# Minibinder design against a tetratricopeptide repeat protein

An arginine stands out on this target, a tetratricopeptide repeat protein from Paludisphaera soli, placing a positive charge beside a strip of leucines and methionines. The starting design is a 90-residue minibinder that lays its second helix along that strip, with its first helix covering one end.

Target sequence: MDRALPLLEKALARQKSRLGADHASTLNTMSNLAEAYQSAGKMDLALPLYEETLRLVRARMGPSHPDTLACMNNLAVSYQYAGRPEKAAPLLEETLERMRAELAEGHPDTLAGMNNLAAAYRQA

Starting binder sequence: SFKEFEDLLDTEAGKKAVMAYLRLAFYVLYLKMQINLKDKEIYKKYAKLVNEVKKSKDKEFRELAEESKEILEEFLKEKGINYSFEELLN

Modelled complex:
């Protein structure tokens, strides 16, 4: 039993009310809750939450920001767990293209914090 | 191509960034293989990337290449596809 779900749901509701839906703390809780739904096998809740989180983070930070790239990756992983690789691949191709552009411009620090994602995908 | 990033390998931040990029590149190709089982060009791209990365002077990148090669070989075996690694490089 994943006991984190009720706590995260309550935290999200409070943060939306007090800070707004696109506040950094609210977005972080949305990501954590989506991950928790995914771990609990509740993909019908995880996917829409990841999609909304990506939409808001992209709007706030722009399409090439590391947080946006991380969100795109998280959504793609979630699509893979849901058996939807055809939806995961385009997101990851866009992520890859933007990462390559950042590397070509000499901005490796913006990407250095992104972790090894292949291991998680092999588990799926 | 891996060669375009060689100058970035001189710093820890550059190594981490290139590693993250390559892990994602292999994963994208893996997903494409899952989606398009009959498209030999995808397997060739995967094998060529393994071959480029295995020539790295950095042990961690050589380990990534070996791990990625094992994933390709396991996938081919699981799907009953009779490509050899050497064949895919040509």
């Amino acid at each position: 039993m994943d006991r984190a779900l009720p706590l995260l749901e309550k935290a999200l509701a409070r943060q939306k009310s007090r800070l707004g839906a696109d506040h950094a703390s609210t977005l972080n809780t949305m990501s954590n809750l989506a991950e928790a739904y995914q771990s609990a096998g509740k993909m019908d809740l995880a996917l829409p939450l990841y999609e909304e989180t990506l939409r808001l983070v992209r709007a706030r930070m722009g399409p090439s920001h590391p947080d946006t790239l991380a969100c795109m990756n998280n959504l793609a992983v979630s699509y893979q767990y849901a058996g939807r690789p055809e939806k995961a691949a385009p997101l990851l191709e866009e992520t890859l293209e933007r990462m390559r552009a950042e590397l070509a411009e000499g901005h490796p620090d913006t990407l250095a914090g992104m972790n090894n994602l292949a291991a998680a995908y092999r588990q799926a | 191509s891996f060669k375009e990033f060689e100058d970035l390998l001189d710093t820890e931040a550059g190594k981490k960034a290139v590693m993250a990029y390559l892990r994602l590149a292999f994963y994208v190709l893996y997903l494409k293989m899952q989606i398009n089982l009959k498209d030999k060009e995808i397997y060739k791209k995967y094998a060529k990337l393994v071959n480029e990365v295995k020539k790295s002077k950095d042990k961690e990148f050589r380990e990534l290449a070996e791990e990625s090669k094992e994933i390709l070989e396991e996938f081919l075996k699981e799907k009953g596809i009779n490509y050899s690694f050497e064949e895919l490089l040509n």

All structures and effects on binding described here are computed predictions, not measurements. Every mutation is in the binder, and each variant is compared with the running best.

## Helix 2 along the leucine strip

Consider A13→L + M19→Y + Y21→A + I35→E, which is predicted to worsen binding greatly. In the starting design, binder Y21 covers target L96, M99, R100 and L103, and binder I35 rests on target P85 and E86; positions 13 and 19 make little contact. The variant cannot be placed reliably. Alanine may leave a hollow over the strip, and glutamate may repel target E86, but neither effect is isolated.

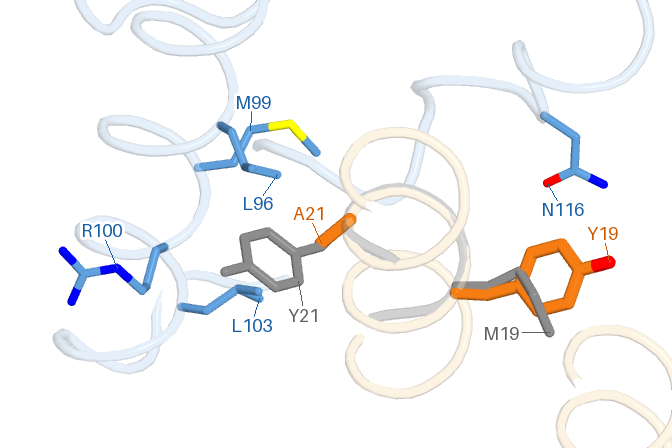
Y21→A and M19→Y laid onto the earlier pose, with old side chains in gray, new ones in orange, and target L96, M99, R100, L103 and N116 in blue. Each close-up shows one of several predicted models, with close polar atoms joined by dashes; the text follows the consensus of the predictions, so the two can differ.

L31→V probably leaves the binder holding the target more tightly, by prediction. Leucine touches target Q80 and A89; valine keeps both and adds P85 and L92, while binder V28 shifts from target E93 to L96. The shorter side chain may let helix 2 settle more snugly. This variant becomes the running best.

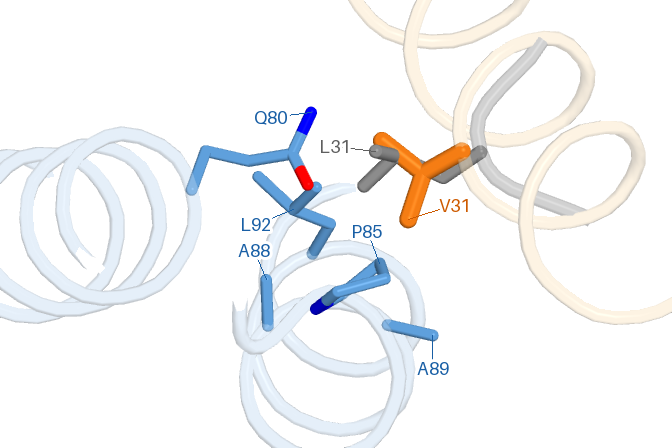
L31→V among target Q80, P85, A88, A89 and L92.

A13→V + V28→A + K32→E + I71→K: a much worse predicted binder, with no dependable pose. In the running best, binder V28 lies against target L92 and L96, and binder K32 forms a salt bridge with target E93. Shrinking the first and reversing the charge of the second plausibly costs packing and introduces repulsion, though the other mutations may contribute.

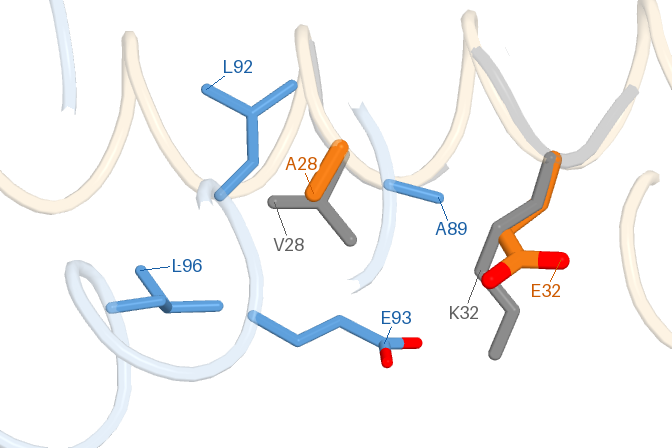
V28→A and K32→E laid onto the earlier pose, beside target A89, L92, E93 and L96.

Consider A17→I + Y21→W + V31→T + E67→R, which is expected to weaken binding sharply. Again no reliable pose emerges. Binder A17 sits against target P108 and L111, one turn from binder Y21, so enlarging both could crowd the interface. Threonine also brings a hydroxyl into the largely nonpolar surroundings of position 31. These possible causes cannot be separated.

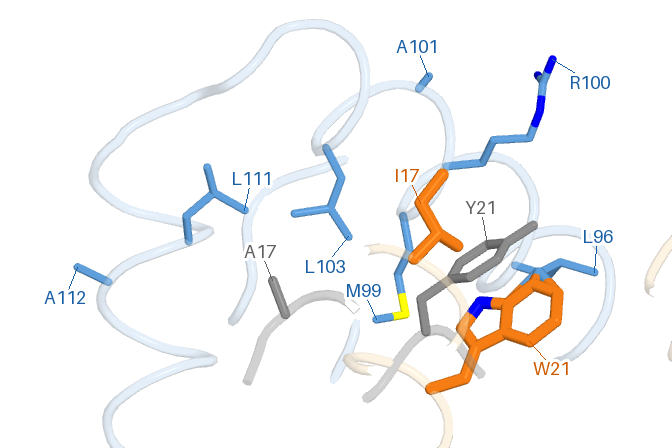
Y21→W and A17→I near target L96, M99, R100, L103, L111 and A112.

## Helix 4 and the far end of helix 2

E78→K probably leaves predicted binding about as tight as before. Neither side chain at this helix 4 position makes lasting contact with the target, which may be why a charge reversal is tolerated.

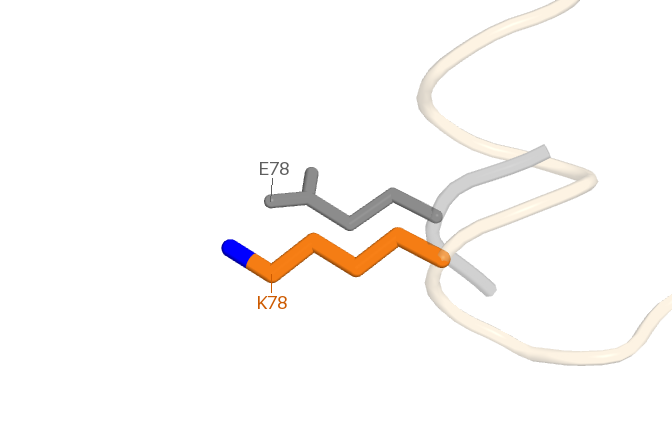
E78→K, with no target residue near enough to draw.

F5→M + I35→K + E67→L: a far worse binder in the prediction. Methionine keeps the contact of binder F5 with target L103, and position 67 loses only a glancing touch on target R122. Lysine, however, merely grazes target P85 and E86, where isoleucine sits firmly, and binder L24 and V31 lose target L92 and P85 respectively. Nonpolar packing at position 35 may matter more than a complementary charge, although that mutation is not tested alone.

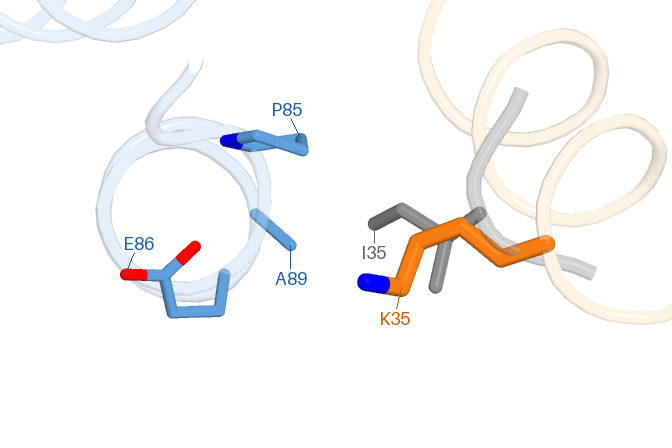
I35→K beside target P85, E86 and A89.

Consider S68→H, which is predicted to leave binding essentially alone. In this background, neither serine nor histidine reaches steadily from helix 4 to the target.

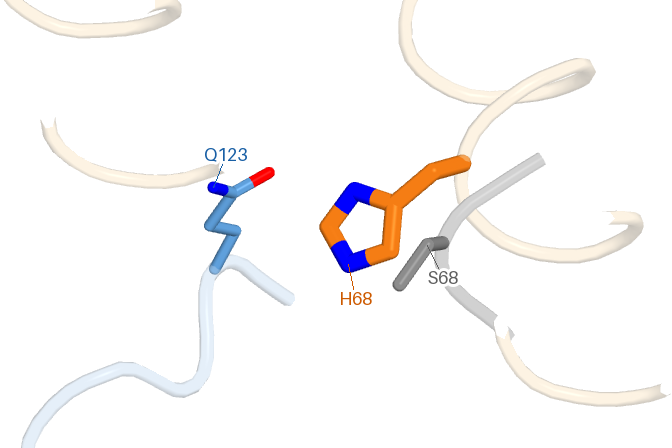
S68→H near target Q123.

With E67→K, the binder is expected to hold the target about as tightly. Glutamate only brushes target R122 and lysine finds no regular partner, so the potential charge pair seems to contribute little.

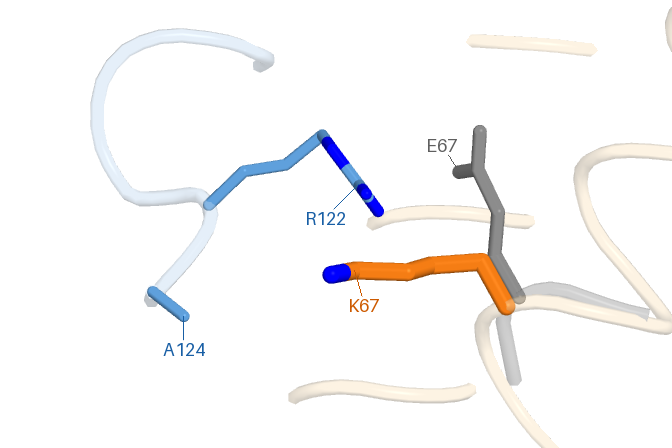
E67→K near target R122 and A124.

V31→M: a worse predicted binder. Methionine trades target P85 for A88, and binder Q34 loses its hydrogen bond to target Q80, although binder F5 gains target R100. With both leucine and methionine falling behind valine, the site appears to prefer a compact side chain. The running best still carries only L31→V.

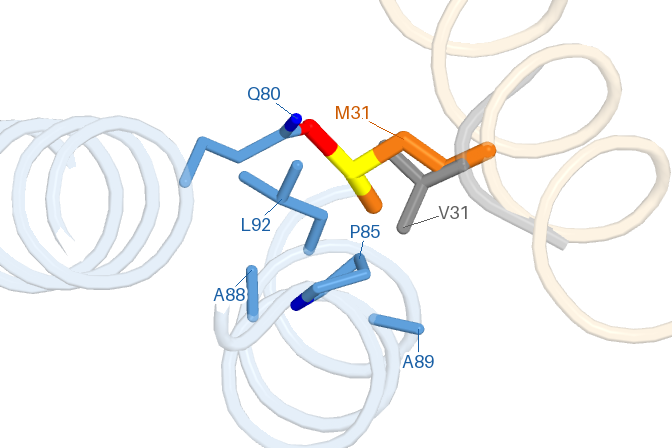
V31→M among target Q80, P85, A88, A89 and L92.

## The middle of helix 2 and its neighbors

Consider A17→S + M19→I + Y21→H, which greatly worsens modelled binding. Serine gives up alanine's seat on target P108 and L111. Histidine retains target L96, M99 and R100 but exchanges L103 for M114, while position 19 is marginal before and after. Added polarity against a greasy surface is a plausible cause, with no single mutation established as responsible.

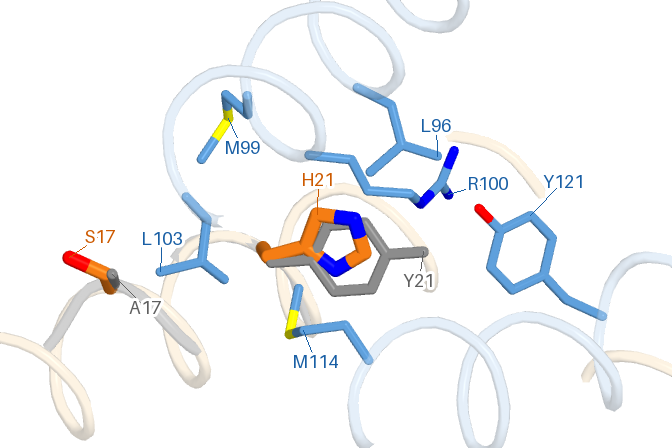
Y21→H and A17→S, with the old binder laid onto the new pose, near target L96, M99, R100, L103 and M114.

A20→S probably leaves computed binding about where it is. Both small side chains only skim target M99, L111 and M114. Elsewhere, gains and losses may cancel: binder Y27 and I71 pick up target V77 and Y121 respectively, while binder L24 loses target L92 and Y121.

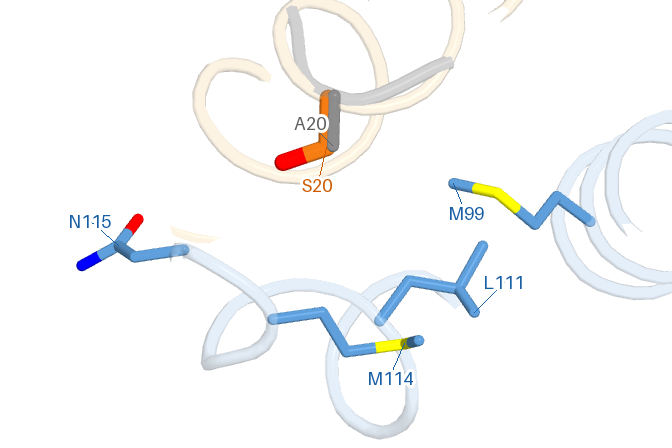
A20→S facing target M99, L111, M114 and N115.

A25→Q + Q34→M + S68→H + E78→K: a better predicted binder. Glutamine keeps position 25 on target L96. Methionine replaces a hydrogen bond to target Q80 with packing against Q80 and P85, perhaps extending the nonpolar interface. Binder H68 now meets target Y121, while binder K78 stays clear. The helix 4 mutations are each neutral alone, which points toward positions 25 and 34, but the new histidine contact leaves room for a joint effect. All four enter the running best.

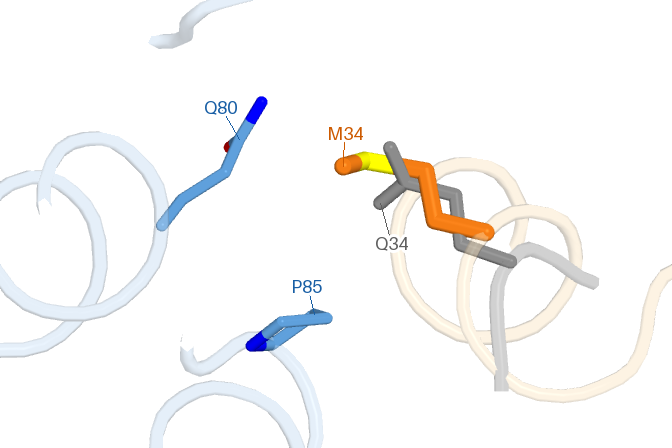
Q34→M beside target Q80 and P85.

## Helix 1 and the start of helix 2

Consider E4→G + L8→F + Y21→F + L24→V, which is predicted to weaken binding severely. No trustworthy pose remains. The mutations remove binder E4's salt bridge to target R100, enlarge a side chain against target L103, delete the tyrosine hydroxyl, and shorten the reach toward target T95, L96 and M99. Any of these could contribute.

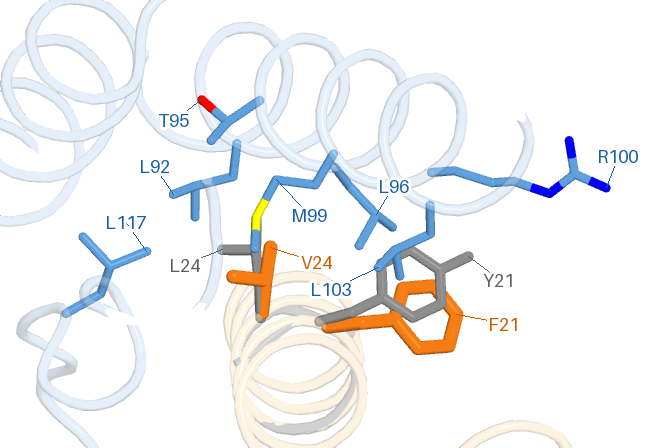
L24→V and Y21→F laid onto the earlier pose, near target L92, T95, L96, M99, R100 and L103.

E4→S is expected to leave the binder holding the target far less tightly. The salt bridge to target R100 disappears, as do the contacts of binder F5, A20 and V28 with target R100, M114 and L96 respectively. Because this mutation stands alone, it suggests that the charge pair helps seat both helices.

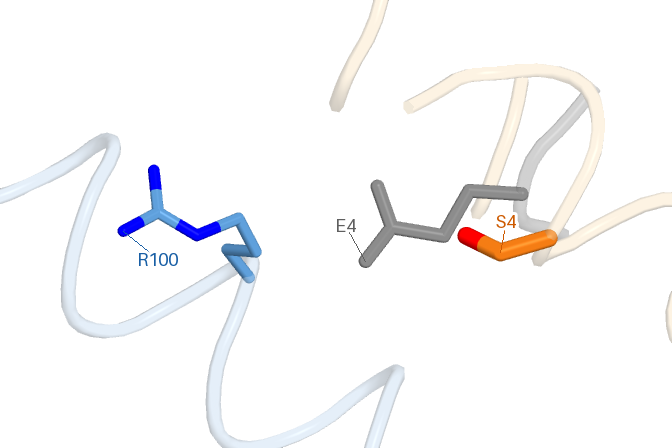
E4→S opposite target R100.

G14→R + F26→Y + E70→D: a worse binder as modelled. Arginine gains hydrogen bonds to the backbone of target L103 and A104, position 26 loses a faint touch on target Y121, and position 70 remains out of contact. Packing shifts along helix 2, where binder A20 loses target M114 and binder L24 exchanges target M99 for L92 and Y121. These mixed changes do not clearly explain the decline.

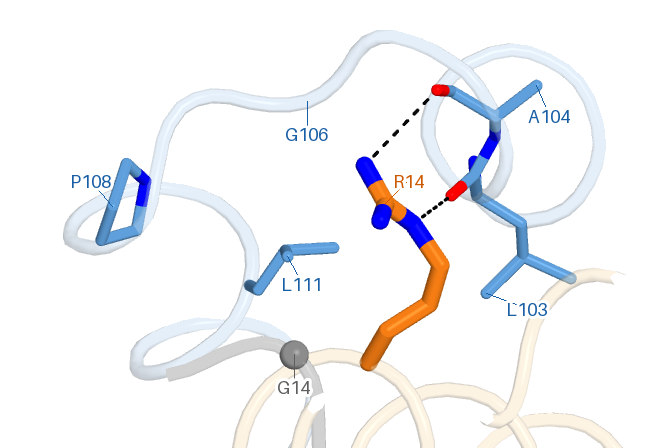
G14→R near target L103, A104, G106, P108 and L111.

Consider A13→I, which is predicted to worsen binding. Alanine hovers by target P108, D109 and A112, whereas isoleucine presses on target L111. Some other contacts form, but binder A20, V28 and H68 part from target M114, L96 and Y121 respectively. Bulk at the start of helix 2 may shift the binder into a poorer fit.

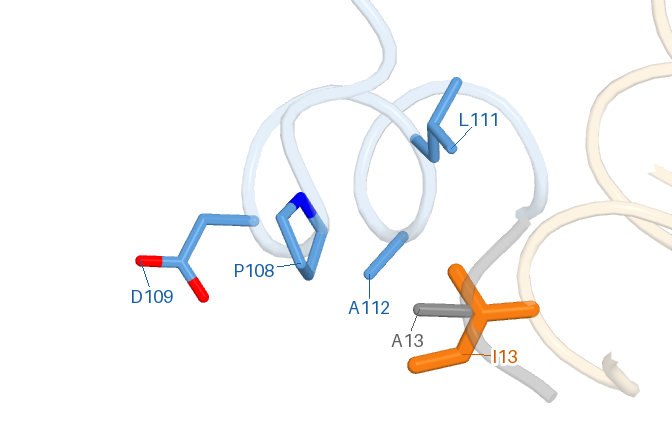
A13→I beside target P108, D109, L111 and A112.

## The target's C-terminal stretch

T11→S + A20→I + K69→E probably tightens binding, according to the prediction. Where alanine meets target M114 and N115, isoleucine reaches the nonpolar cluster of target M99, M114 and L117. Binder K16 also gains a hydrogen bond to the backbone of target A112. Positions 11 and 69 have no steady partners, so better filling at position 20 is the likeliest cause, though it is not isolated. All three mutations join the running best.

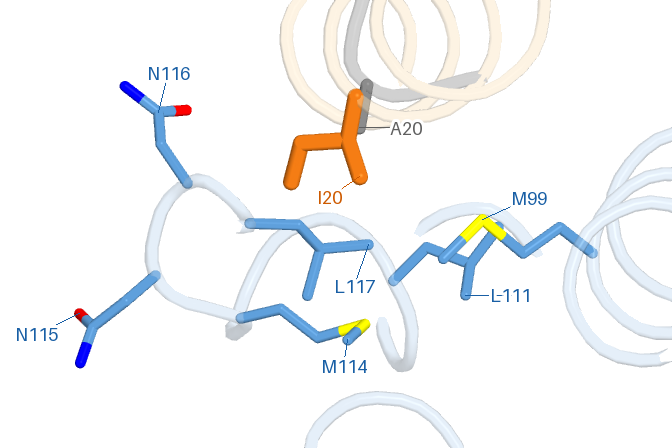
A20→I among target M99, L111, M114, N115 and L117.

Y30→D: a worse predicted binder. The tyrosine ring rests on target Y121, and the short, charged aspartate does not replace that contact. Binder R23 picks up target A118 and Y121, but binder Y27 loses target A119 and A120. The ring may help hold this part of the target against helix 2.

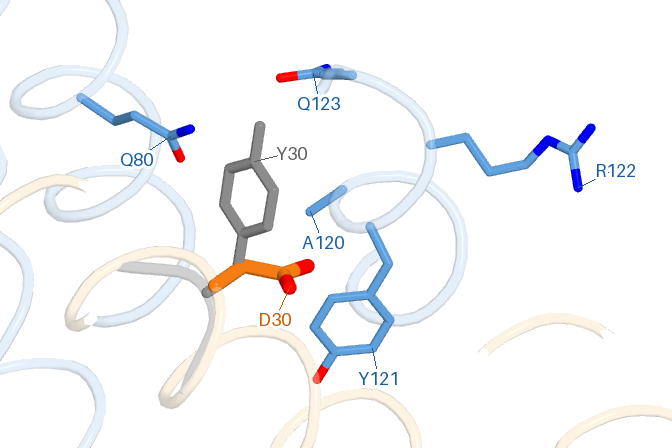
Y30→D near target Q80, A120, Y121, R122 and Q123.

Consider K16→Y, which is expected to weaken binding. Tyrosine still touches target A112 but loses lysine's hydrogen bonds to the backbone of target A112 and M114. A flexible chain ending in an amine probably reaches those carbonyls more easily than a rigid ring does.

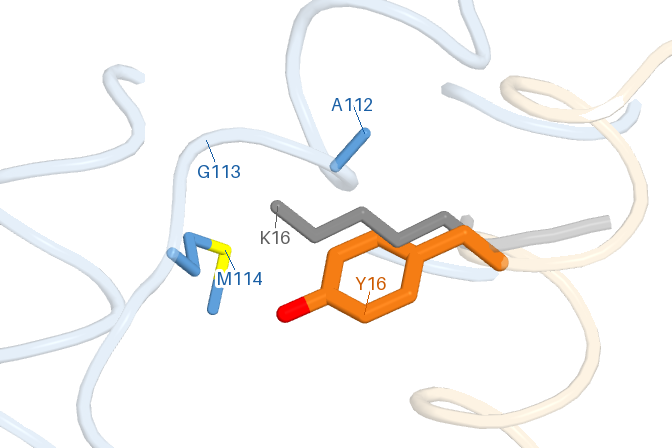
K16→Y beside target A112, G113 and M114.

## The whole interface

The best design overall carries T11→S + A20→I + A25→Q + L31→V + Q34→M + S68→H + K69→E + E78→K, and is predicted to bind far better than the starting design.

Final binder sequence: SFKEFEDLLDSEAGKKAVMIYLRLQFYVLYVKMMINLKDKEIYKKYAKLVNEVKKSKDKEFRELAEEHEEILEEFLKKKGINYSFEELLN

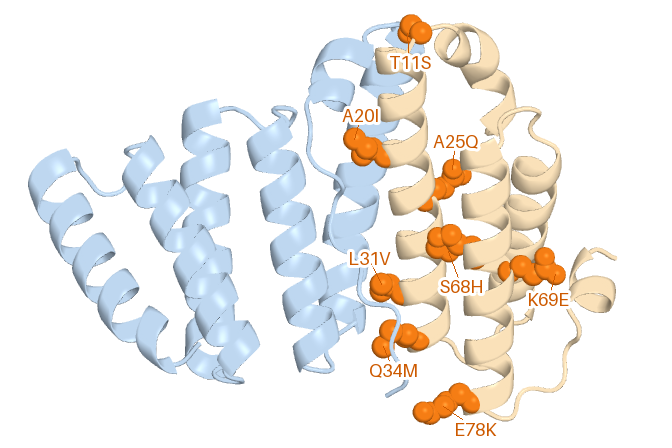
The final complex, with the target in pale blue, the binder in pale orange, and side chains that differ from the start as orange spheres.

The predictions favor a continuous, largely nonpolar face on helix 2: binder A17, I20, Y21, L24 and V28 along the target's leucines and methionines, then binder V31, M34 and I35 around target P85. Position 31 does best with compact valine, while position 20 appears to welcome a larger hydrophobic side chain. Support for the others rests on contacts and combined mutations, as does the case for pairing binder K32 with target E93.

Around that face, single mutations support an acid at binder position 4 for target R100, lysine at 16 for the backbone of target A112 and M114, and an aromatic ring at 30 for target Y121. Binder positions 67 and 78 tolerate charge reversal. The predictions disfavor bulk at 13, a long side chain at 31 and, most strongly among the single mutations, losing the glutamate that pairs with target R100.